# Fitting a nanobody to a response regulator receiver

How does a flexible loop grip a surface that is partly greasy and partly charged? The site considered here, on a response regulator receiver protein from the Terrabacteria group, mixes nonpolar side chains with charged ones across helices, strands and loops. Covering the first kind is usually favorable, while burying the second without a partner is costly.

Target sequence: MNRKILIVDDEEDVRAIAKLGLEMAAGWNVLTASSGQEALKVAATHKPDVILLDMMMPDMDGRATLQQLKANPATKKIPVILLTAKLQQSDRESFTDMDVAAIFAKPFRPLKLAEQINEVLVAL

Starting nanobody: QVQLQESGGGLVQAGGSLRLSCAASGNTFSINDMGWYRQAPGKERELVASILSDGSTDYADSVKGRFTISRDNAKNTVYLQMNSLKPEDTAVYYCAAGEGSVIIIGGRLRGFMDYWGQGTQVTVSS

In silico complex, binder last:
Amino acid sequence: MNRKILIVDDEEDVRAIAKLGLEMAAGWNVLTASSGQEALKVAATHKPDVILLDMMMPDMDGRATLQQLKANPATKKIPVILLTAKLQQSDRESFTDMDVAAIFAKPFRPLKLAEQINEVLVAL
Amino acid sequence: QVQLQESGGGLVQAGGSLRLSCAASGNTFSINDMGWYRQAPGKERELVASILSDGSTDYADSVKGRFTISRDNAKNTVYLQMNSLKPEDTAVYYCAAGEGSVIIIGGRLRGFMDYWGQGTQVTVSS
Repeated sequence: MNRKILIVDDEEDVRAIAKLGLEMAAGWNVLTASSGQEALKVAATHKPDVILLDMMMPDMDGRATLQQLKANPATKKIPVILLTAKLQQSDRESFTDMDVAAIFAKPFRPLKLAEQINEVLVAL
Repeated sequence: QVQLQESGGGLVQAGGSLRLSCAASGNTFSINDMGWYRQAPGKERELVASILSDGSTDYADSVKGRFTISRDNAKNTVYLQMNSLKPEDTAVYYCAAGEGSVIIIGGRLRGFMDYWGQGTQVTVSS
């Protein structure tokens, strides 16, 4: 399936590796944002099929970005997958109250990422 | 490569119990997540229970309170204790293991599974 994906992460290397992996494995159309504020604008303008959203970003973190995405009628229906290094049991329980389609652990495997995203989208 | 070997399936009367075992062999140091899935005739494969290397677990609503997943990290073995079995539990049960793509999908804690066993038949008679 051809998909339009928005990757949101403040680290350039993470954005580049994820974009390359999705393009190589699936040929998807990959958009990037380096901040939560940029992500809000890109998502509203381009209406991607799914957003991969880093949890830990300076200024506007992933939780704040998610809240604004879900508050905006133009973007609220776009599935969001969170990326996090925090997989401790207590952290994972706090994630179940969030309006997200899935949570993926960092580090991720770039060439498996498209398959993992497809599994999430099929389950919706 | 990782290989998974299930055991413990069989025929049991309703209300009975079974314990499934799944031993992982090969490059097992990369395994973080293990779980049990099942597929009944004419239905899609569904998650039954999952367990992470830190012991965190999740269960399908239909088995919660009756089934218990556990693991022995030293043996790279996962178990499914199945109590109070019902005819609706009849299915092929598959062991699965993943290499640390720990995820929550649809509100359920589960890993992305890289390896699958051949399955073991569980039949619950009324």

All structures and binding effects described here come from computation, not experiment. Residues are numbered sequentially along each chain, without an antibody numbering scheme. Each variant changes the binder and is compared with the template, the best design so far.

## G100R and V102K

What do two positive charges do in CDR3, the binder's third recognition loop? The starting design has no reliable pose, so G100 and V102 have no known contacts. The result is a predicted loss, and the template stays. The variant cannot be placed reliably either, leaving no contacts to explain it.

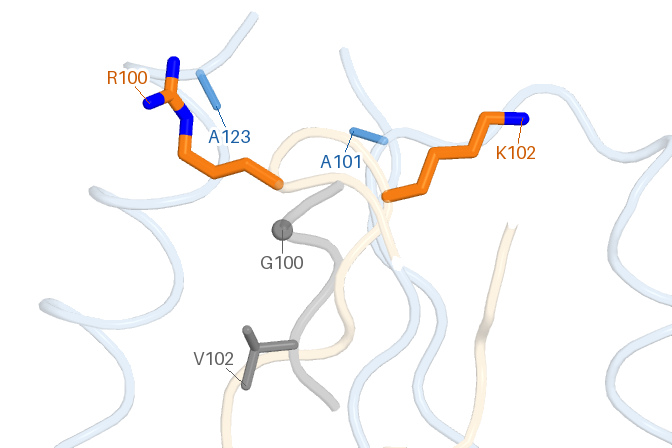
G100R and V102K near target A101 and A123, with the old binder laid onto the new pose; old side chains are gray, new ones orange and target residues blue. Each close-up shows one of several predicted models, with close polar atoms joined by dashes; only those that persist from model to model count as bonds in the text.

## I103Q and F112L

What about an amide for I103 and a smaller hydrophobe for F112, both CDR3 residues without known contacts? The predicted gain is large, and this becomes the template. A credible pose emerges: binder Q103 hydrogen-bonds to the backbone of target V120, while L112 rests against target F104 and E119. A polar anchor and a compact nonpolar contact may together seat the loop, though their contributions cannot be separated.

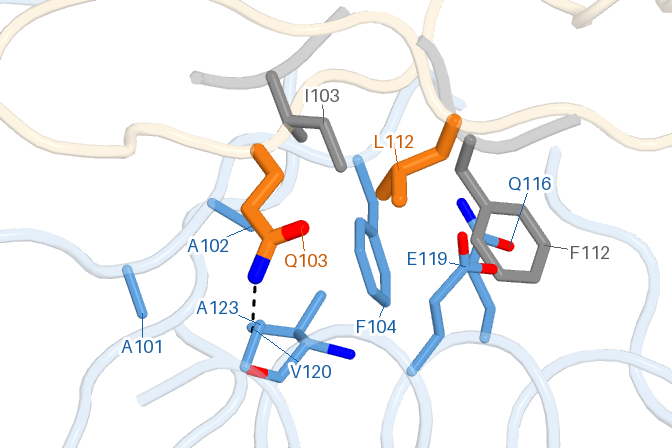
I103Q and F112L near target F104, E119 and V120, with the old binder laid onto the new pose.

## Q103W and I104V

Can the loop take tryptophan for Q103, which bonds to target V120, and valine for I104, which pairs backbones with target A101 and leans on target I103? A large predicted loss follows, and no dependable pose remains. Tryptophan may be too bulky to replace the amide, or valine may cover too little surface.

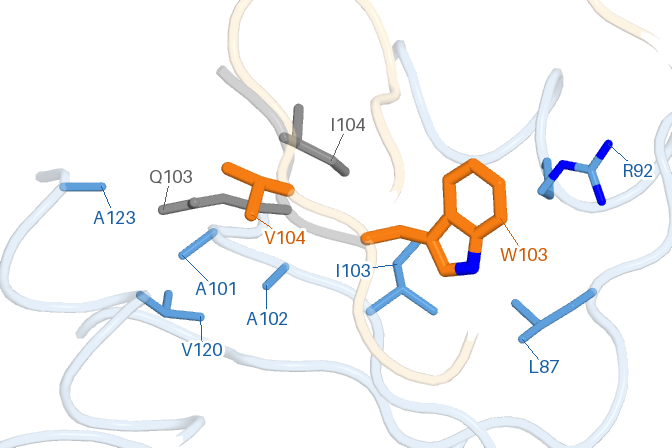
Q103W and I104V near target A101, I103 and V120.

## S56Y and L109N

S56 in CDR2 has no lasting contact, while L109 in CDR3 lies against target R92 and T96. How do tyrosine and asparagine fare there? They bring a large predicted loss and an uncertain pose. Asparagine may cover the helix poorly, but the tyrosine could also be responsible.

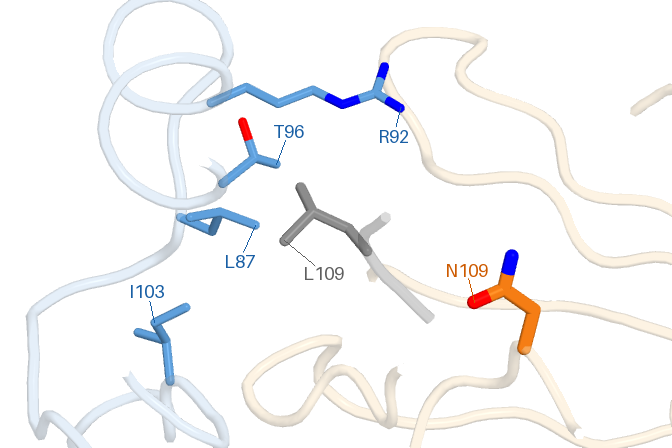
L109N near target R92 and T96, with the variant laid onto the earlier pose.

## I104A and Y115L

What happens on trimming I104, which sits by target A101 and I103, along with CDR3's Y115, which grazes target R109? The pair gives a predicted loss. Binder A104 keeps the backbone bond and nestles against target A101 instead of I103, while L115 finds no stable partner. Binder L109 picks up target F95, but Q103 loses its bond to target V120. The smaller side chains may let the loop settle less favorably.

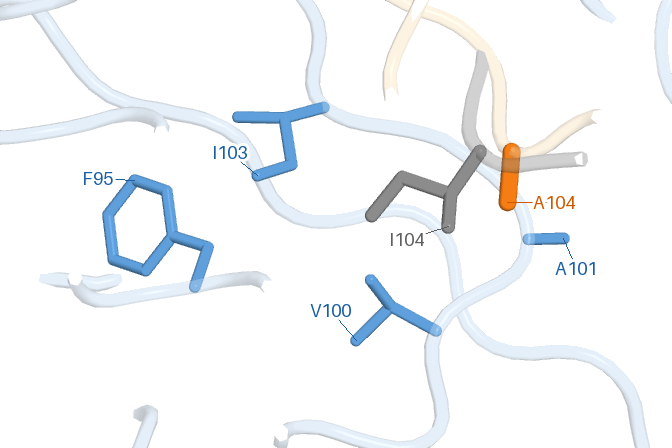
I104A near target F95, A101 and I103.

## S56E and G100D

Do acids suit the uncontacted S56 and G100, which brushes target L87 and A105? The predicted loss is large, with no trustworthy pose. Position 100 may lack room for a charged side chain, although the glutamate's effect is mixed in.

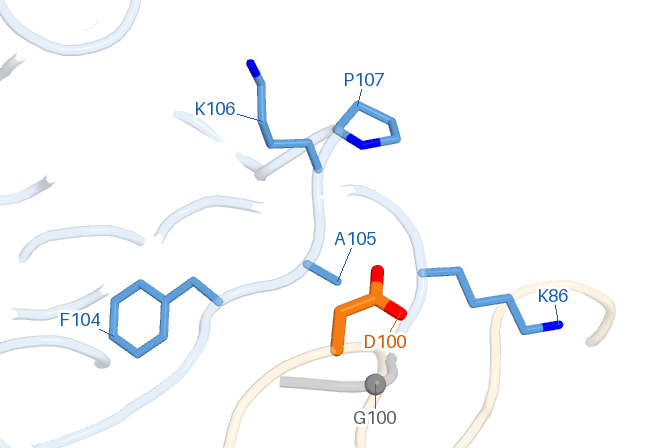
G100D near target A105, K106 and P107, with the variant laid onto the earlier pose.

## D54Q and V102Y

D54 in CDR2 rests on target Q89, and V102 both touches target I103 and pairs with its backbone. What do longer side chains do? Predicted binding is about level, so neither is kept. Binder Q54 only skims target Q88, while Y102 retains the backbone bond and reaches target L87 and R92. That bond does not need a particular side chain, which may explain the tolerance.

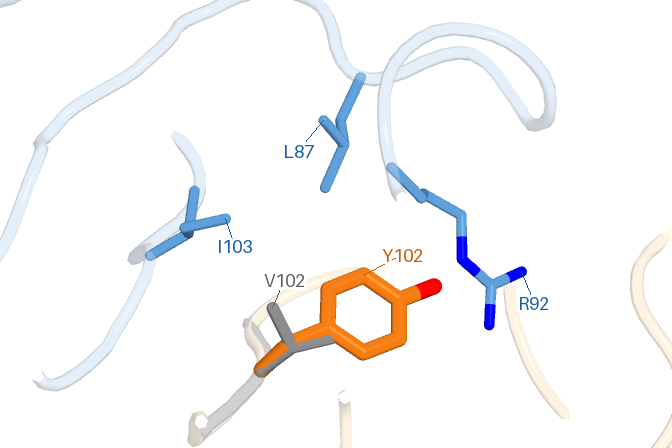
V102Y near target L87, R92 and I103.

## D33N and Q103W

How does tryptophan at Q103, the partner of target V120, fare alongside neutralizing D33, a CDR1 residue with no persistent contact? The variant shows a large predicted loss and cannot be placed with confidence. Q103W has now fared badly with different companions, which casts suspicion on it without clearing D33N.

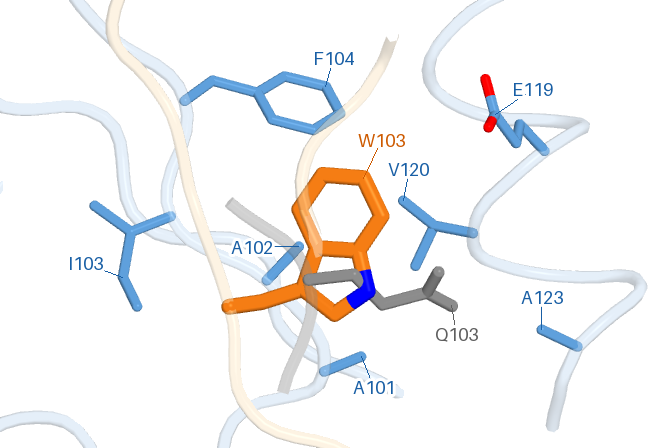
Q103W near target A102, V120 and A123, with the variant laid onto the earlier pose.

## G107S

Does a small side chain matter at G107, a CDR3 residue just brushing target T96? Alone, it causes a predicted loss. S107 makes no lasting contact, and the pose shifts. Binder S101 loses its contacts with target F104 and Q116, which binder V102 takes up, and now bonds to target A105 through its own backbone. Glycine may permit a loop shape that serine disfavors.

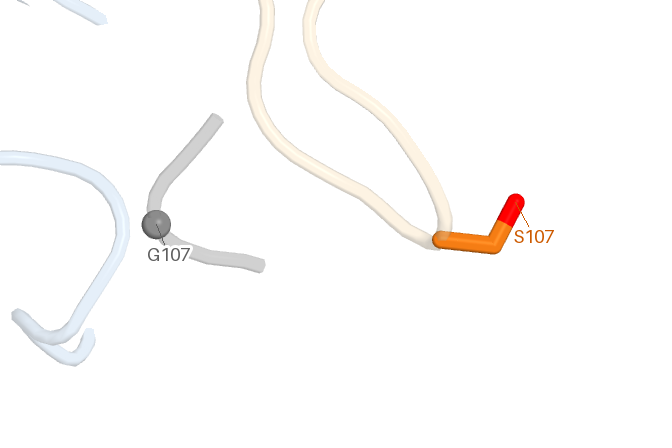
G107S, with the old binder laid onto the new pose and no target residue close enough to draw.

## V102Y and L112D

What if tyrosine replaces V102, beside target I103, while aspartate replaces L112, which lies on target F104 and E119? A large predicted loss results, and the pose becomes unreliable. Since V102Y was tolerated earlier, aspartate is the likelier cause: it would put a charge against a nonpolar ring and near another acid.

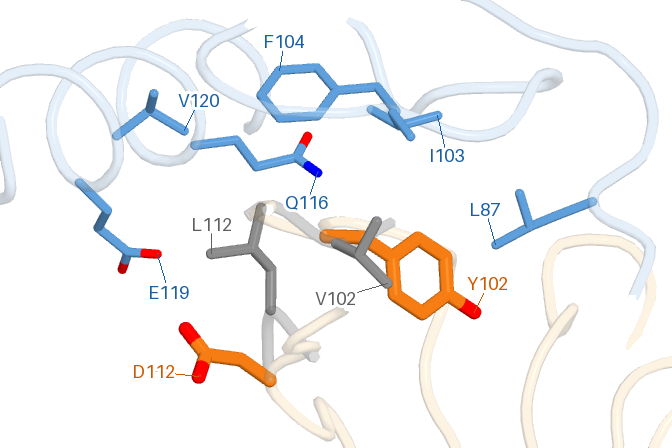
V102Y and L112D near target I103, F104 and E119.

## E99I and Y115D

E99 in CDR3 lightly touches target A105 and R109, and Y115 also grazes that arginine. What comes of moving the negative charge from 99 to 115? This yields a predicted gain and a new template. Binder I99 sits against target A105, and D115 forms a salt bridge with target R109. Binder D114 gives up its own bridge to that arginine and hydrogen-bonds to target K112 and Q116, while binder S101 releases Q116. Each new side chain seems better matched to its neighbor, though neither is tested alone.

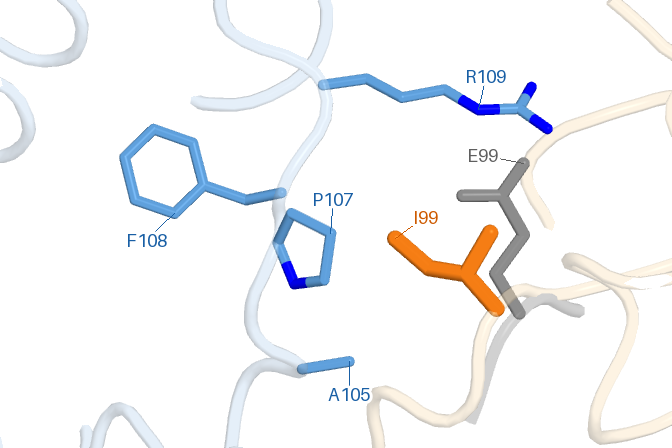
E99I near target A105, P107 and R109.

## L109M

Can methionine stand in for L109, now lying across target R92, E93 and T96? Predicted binding hardly moves, and leucine stays. M109 covers the same residues, as might be expected of a similar hydrophobe. Elsewhere, binder I104 meets target A101 and D115 bridges to target K112, without a net benefit.

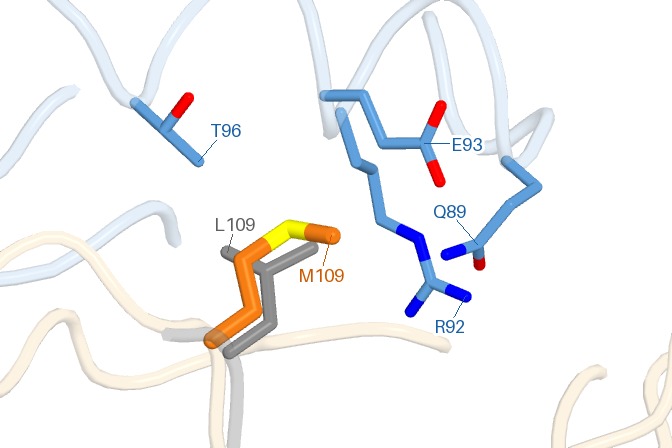
L109M near target R92, E93 and T96.

## L109Y

And what does an aromatic ring do in place of L109, over the same target R92, E93 and T96? Again the prediction is essentially unchanged, as is the template. Y109 lies against target R92 and hydrogen-bonds to its backbone, perhaps offsetting its narrower coverage of the helix.

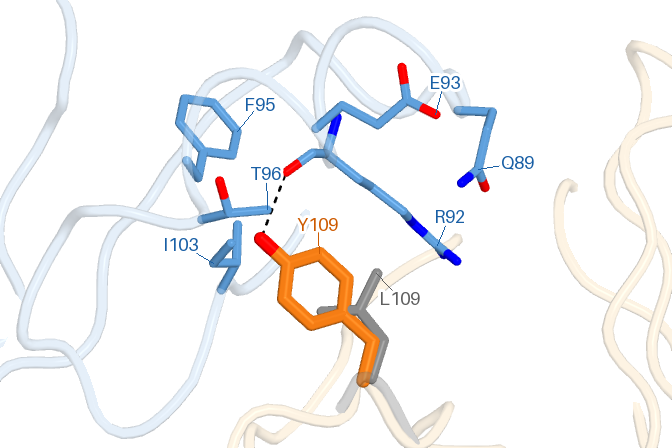
L109Y near target R92, E93 and T96.

## N32K

What does lysine do at N32, a CDR1 residue in glancing contact with target L87 and R92? It delivers a predicted gain and joins the template. K32 only brushes target L87, so the contacts do not explain the improvement.

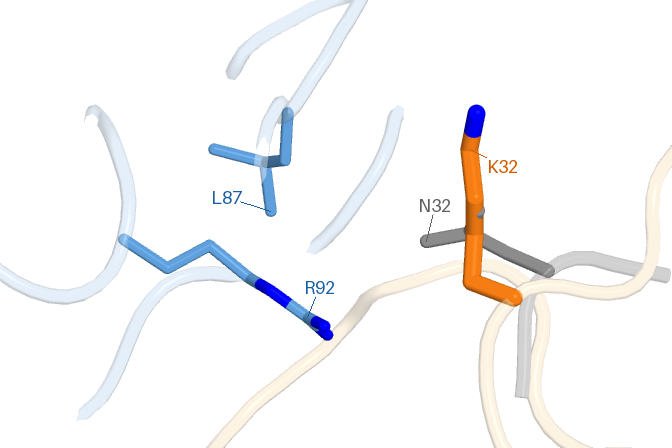
N32K near target L87 and R92.

## I99R

How does arginine compare with I99, which rests on target A105? The answer is a predicted loss. R99 hydrogen-bonds to the backbone of target P107 but brings its charge close to target R109. Repulsion and the lost nonpolar contact probably outweigh the new bond.

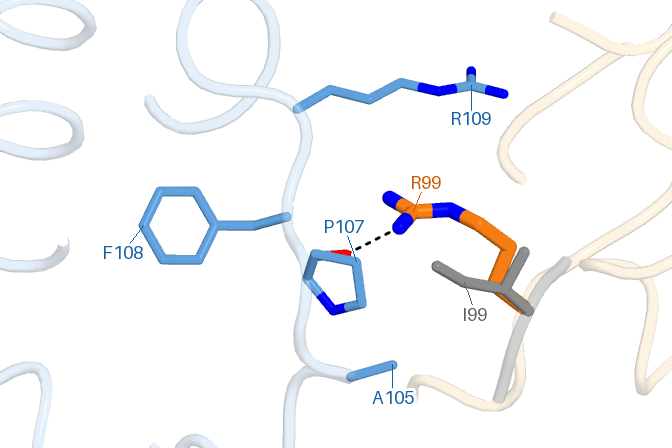
I99R near target A105, P107 and R109.

## G100A and Q103F

The backbone of G100 now bonds to target R92, and Q103 still bonds to target V120. Can they become alanine and phenylalanine? The pair incurs a large predicted loss, leaving no convincing pose. Phenylalanine cannot supply the amide's hydrogen bond, and even a methyl might crowd position 100; either could be responsible.

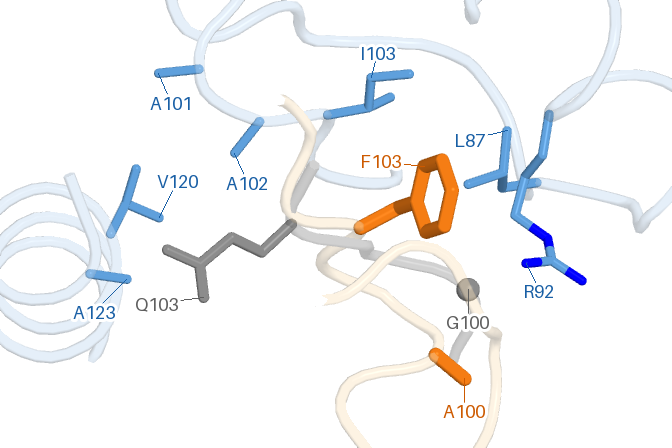
G100A and Q103F near target R92, V120 and A123.

## K32W and M113V

K32 just reaches target L87, and M113 in CDR3 grazes target Q116. What do tryptophan and valine do here? The predicted loss is large, and the pose is no longer dependable. Such light contacts say little about why, although the change does remove the helpful lysine.

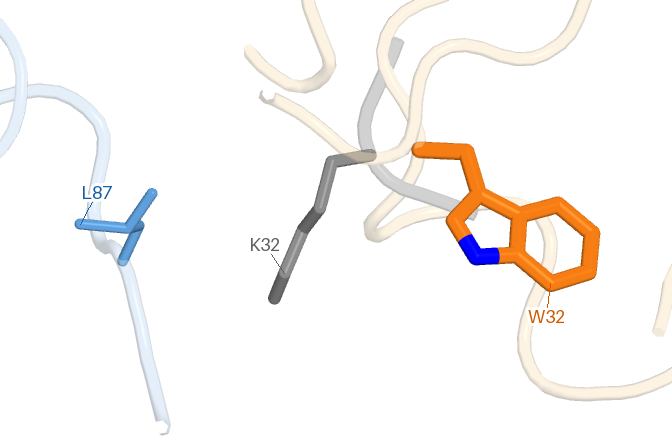
K32W near target L87, with the variant laid onto the earlier pose.

## G111P

What does proline do at G111, a CDR3 residue with no stable target contact? It produces a predicted gain and is carried forward. P111 has no stable contact either, so the benefit may come from stiffening the loop beside L112.

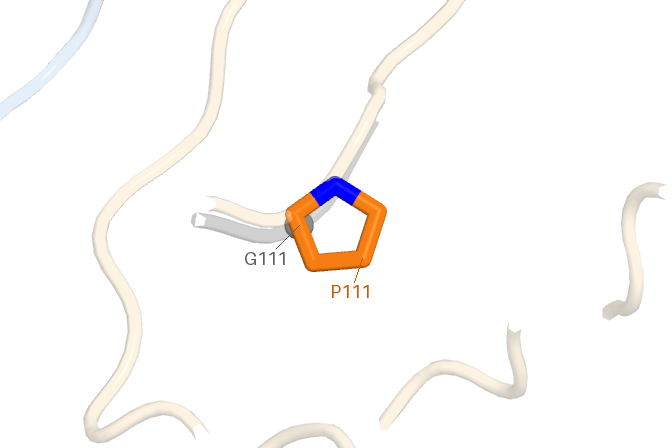
G111P, with no target residue close enough to draw.

## What this target wants

The best design carries N32K, E99I, I103Q, G111P, F112L and Y115D. It has a confidently modelled interface and a large predicted gain over the start.

Final sequence: QVQLQESGGGLVQAGGSLRLSCAASGNTFSIKDMGWYRQAPGKERELVASILSDGSTDYADSVKGRFTISRDNAKNTVYLQMNSLKPEDTAVYYCAAGIGSVQIIGGRLRPLMDDWGQGTQVTVSS

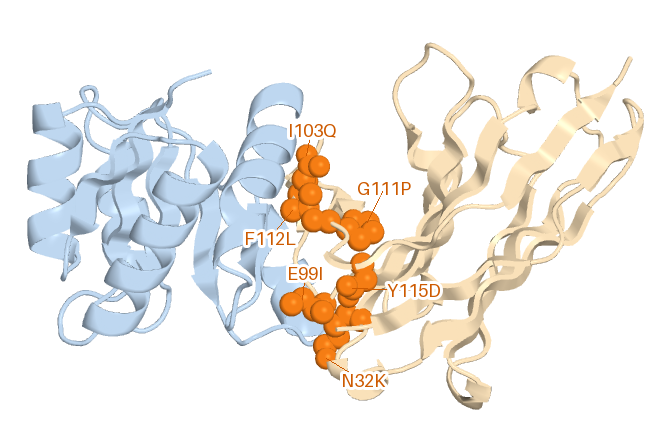
The final complex, with the target pale blue, the binder pale orange and side chains that differ from the start as orange spheres.

The predictions favor a CDR3 that pairs its backbone with the target's, using binder V102 against target I103 and binder I104 against target A101. Aliphatic side chains surround these bonds: I99 on target A105, I104 on target F95, T96 and I103, and L112 on target F104 and E119. Position 109 accepts leucine, methionine or tyrosine against the helix. Glutamine is favored at binder 103, although in the final model it rests against target V120 without the earlier hydrogen bond.

Polar contacts complete the interface. Binder D115 pairs with target R109, D114 hydrogen-bonds to target R109, K112 and Q116, and D33 pairs with target R92. CDR2 residues 52 to 54 gather around target Q89, and K32 now lies against target L87. For loop shape, the predictions favor glycine at 107 and proline at 111.

They disfavor arginine at binder 99 and serine at 107. With less certainty, because these changes came in pairs, they also argue against aromatics at 103, an acid at 112, asparagine at 109, smaller residues at 104 and replacing the glycine at 100.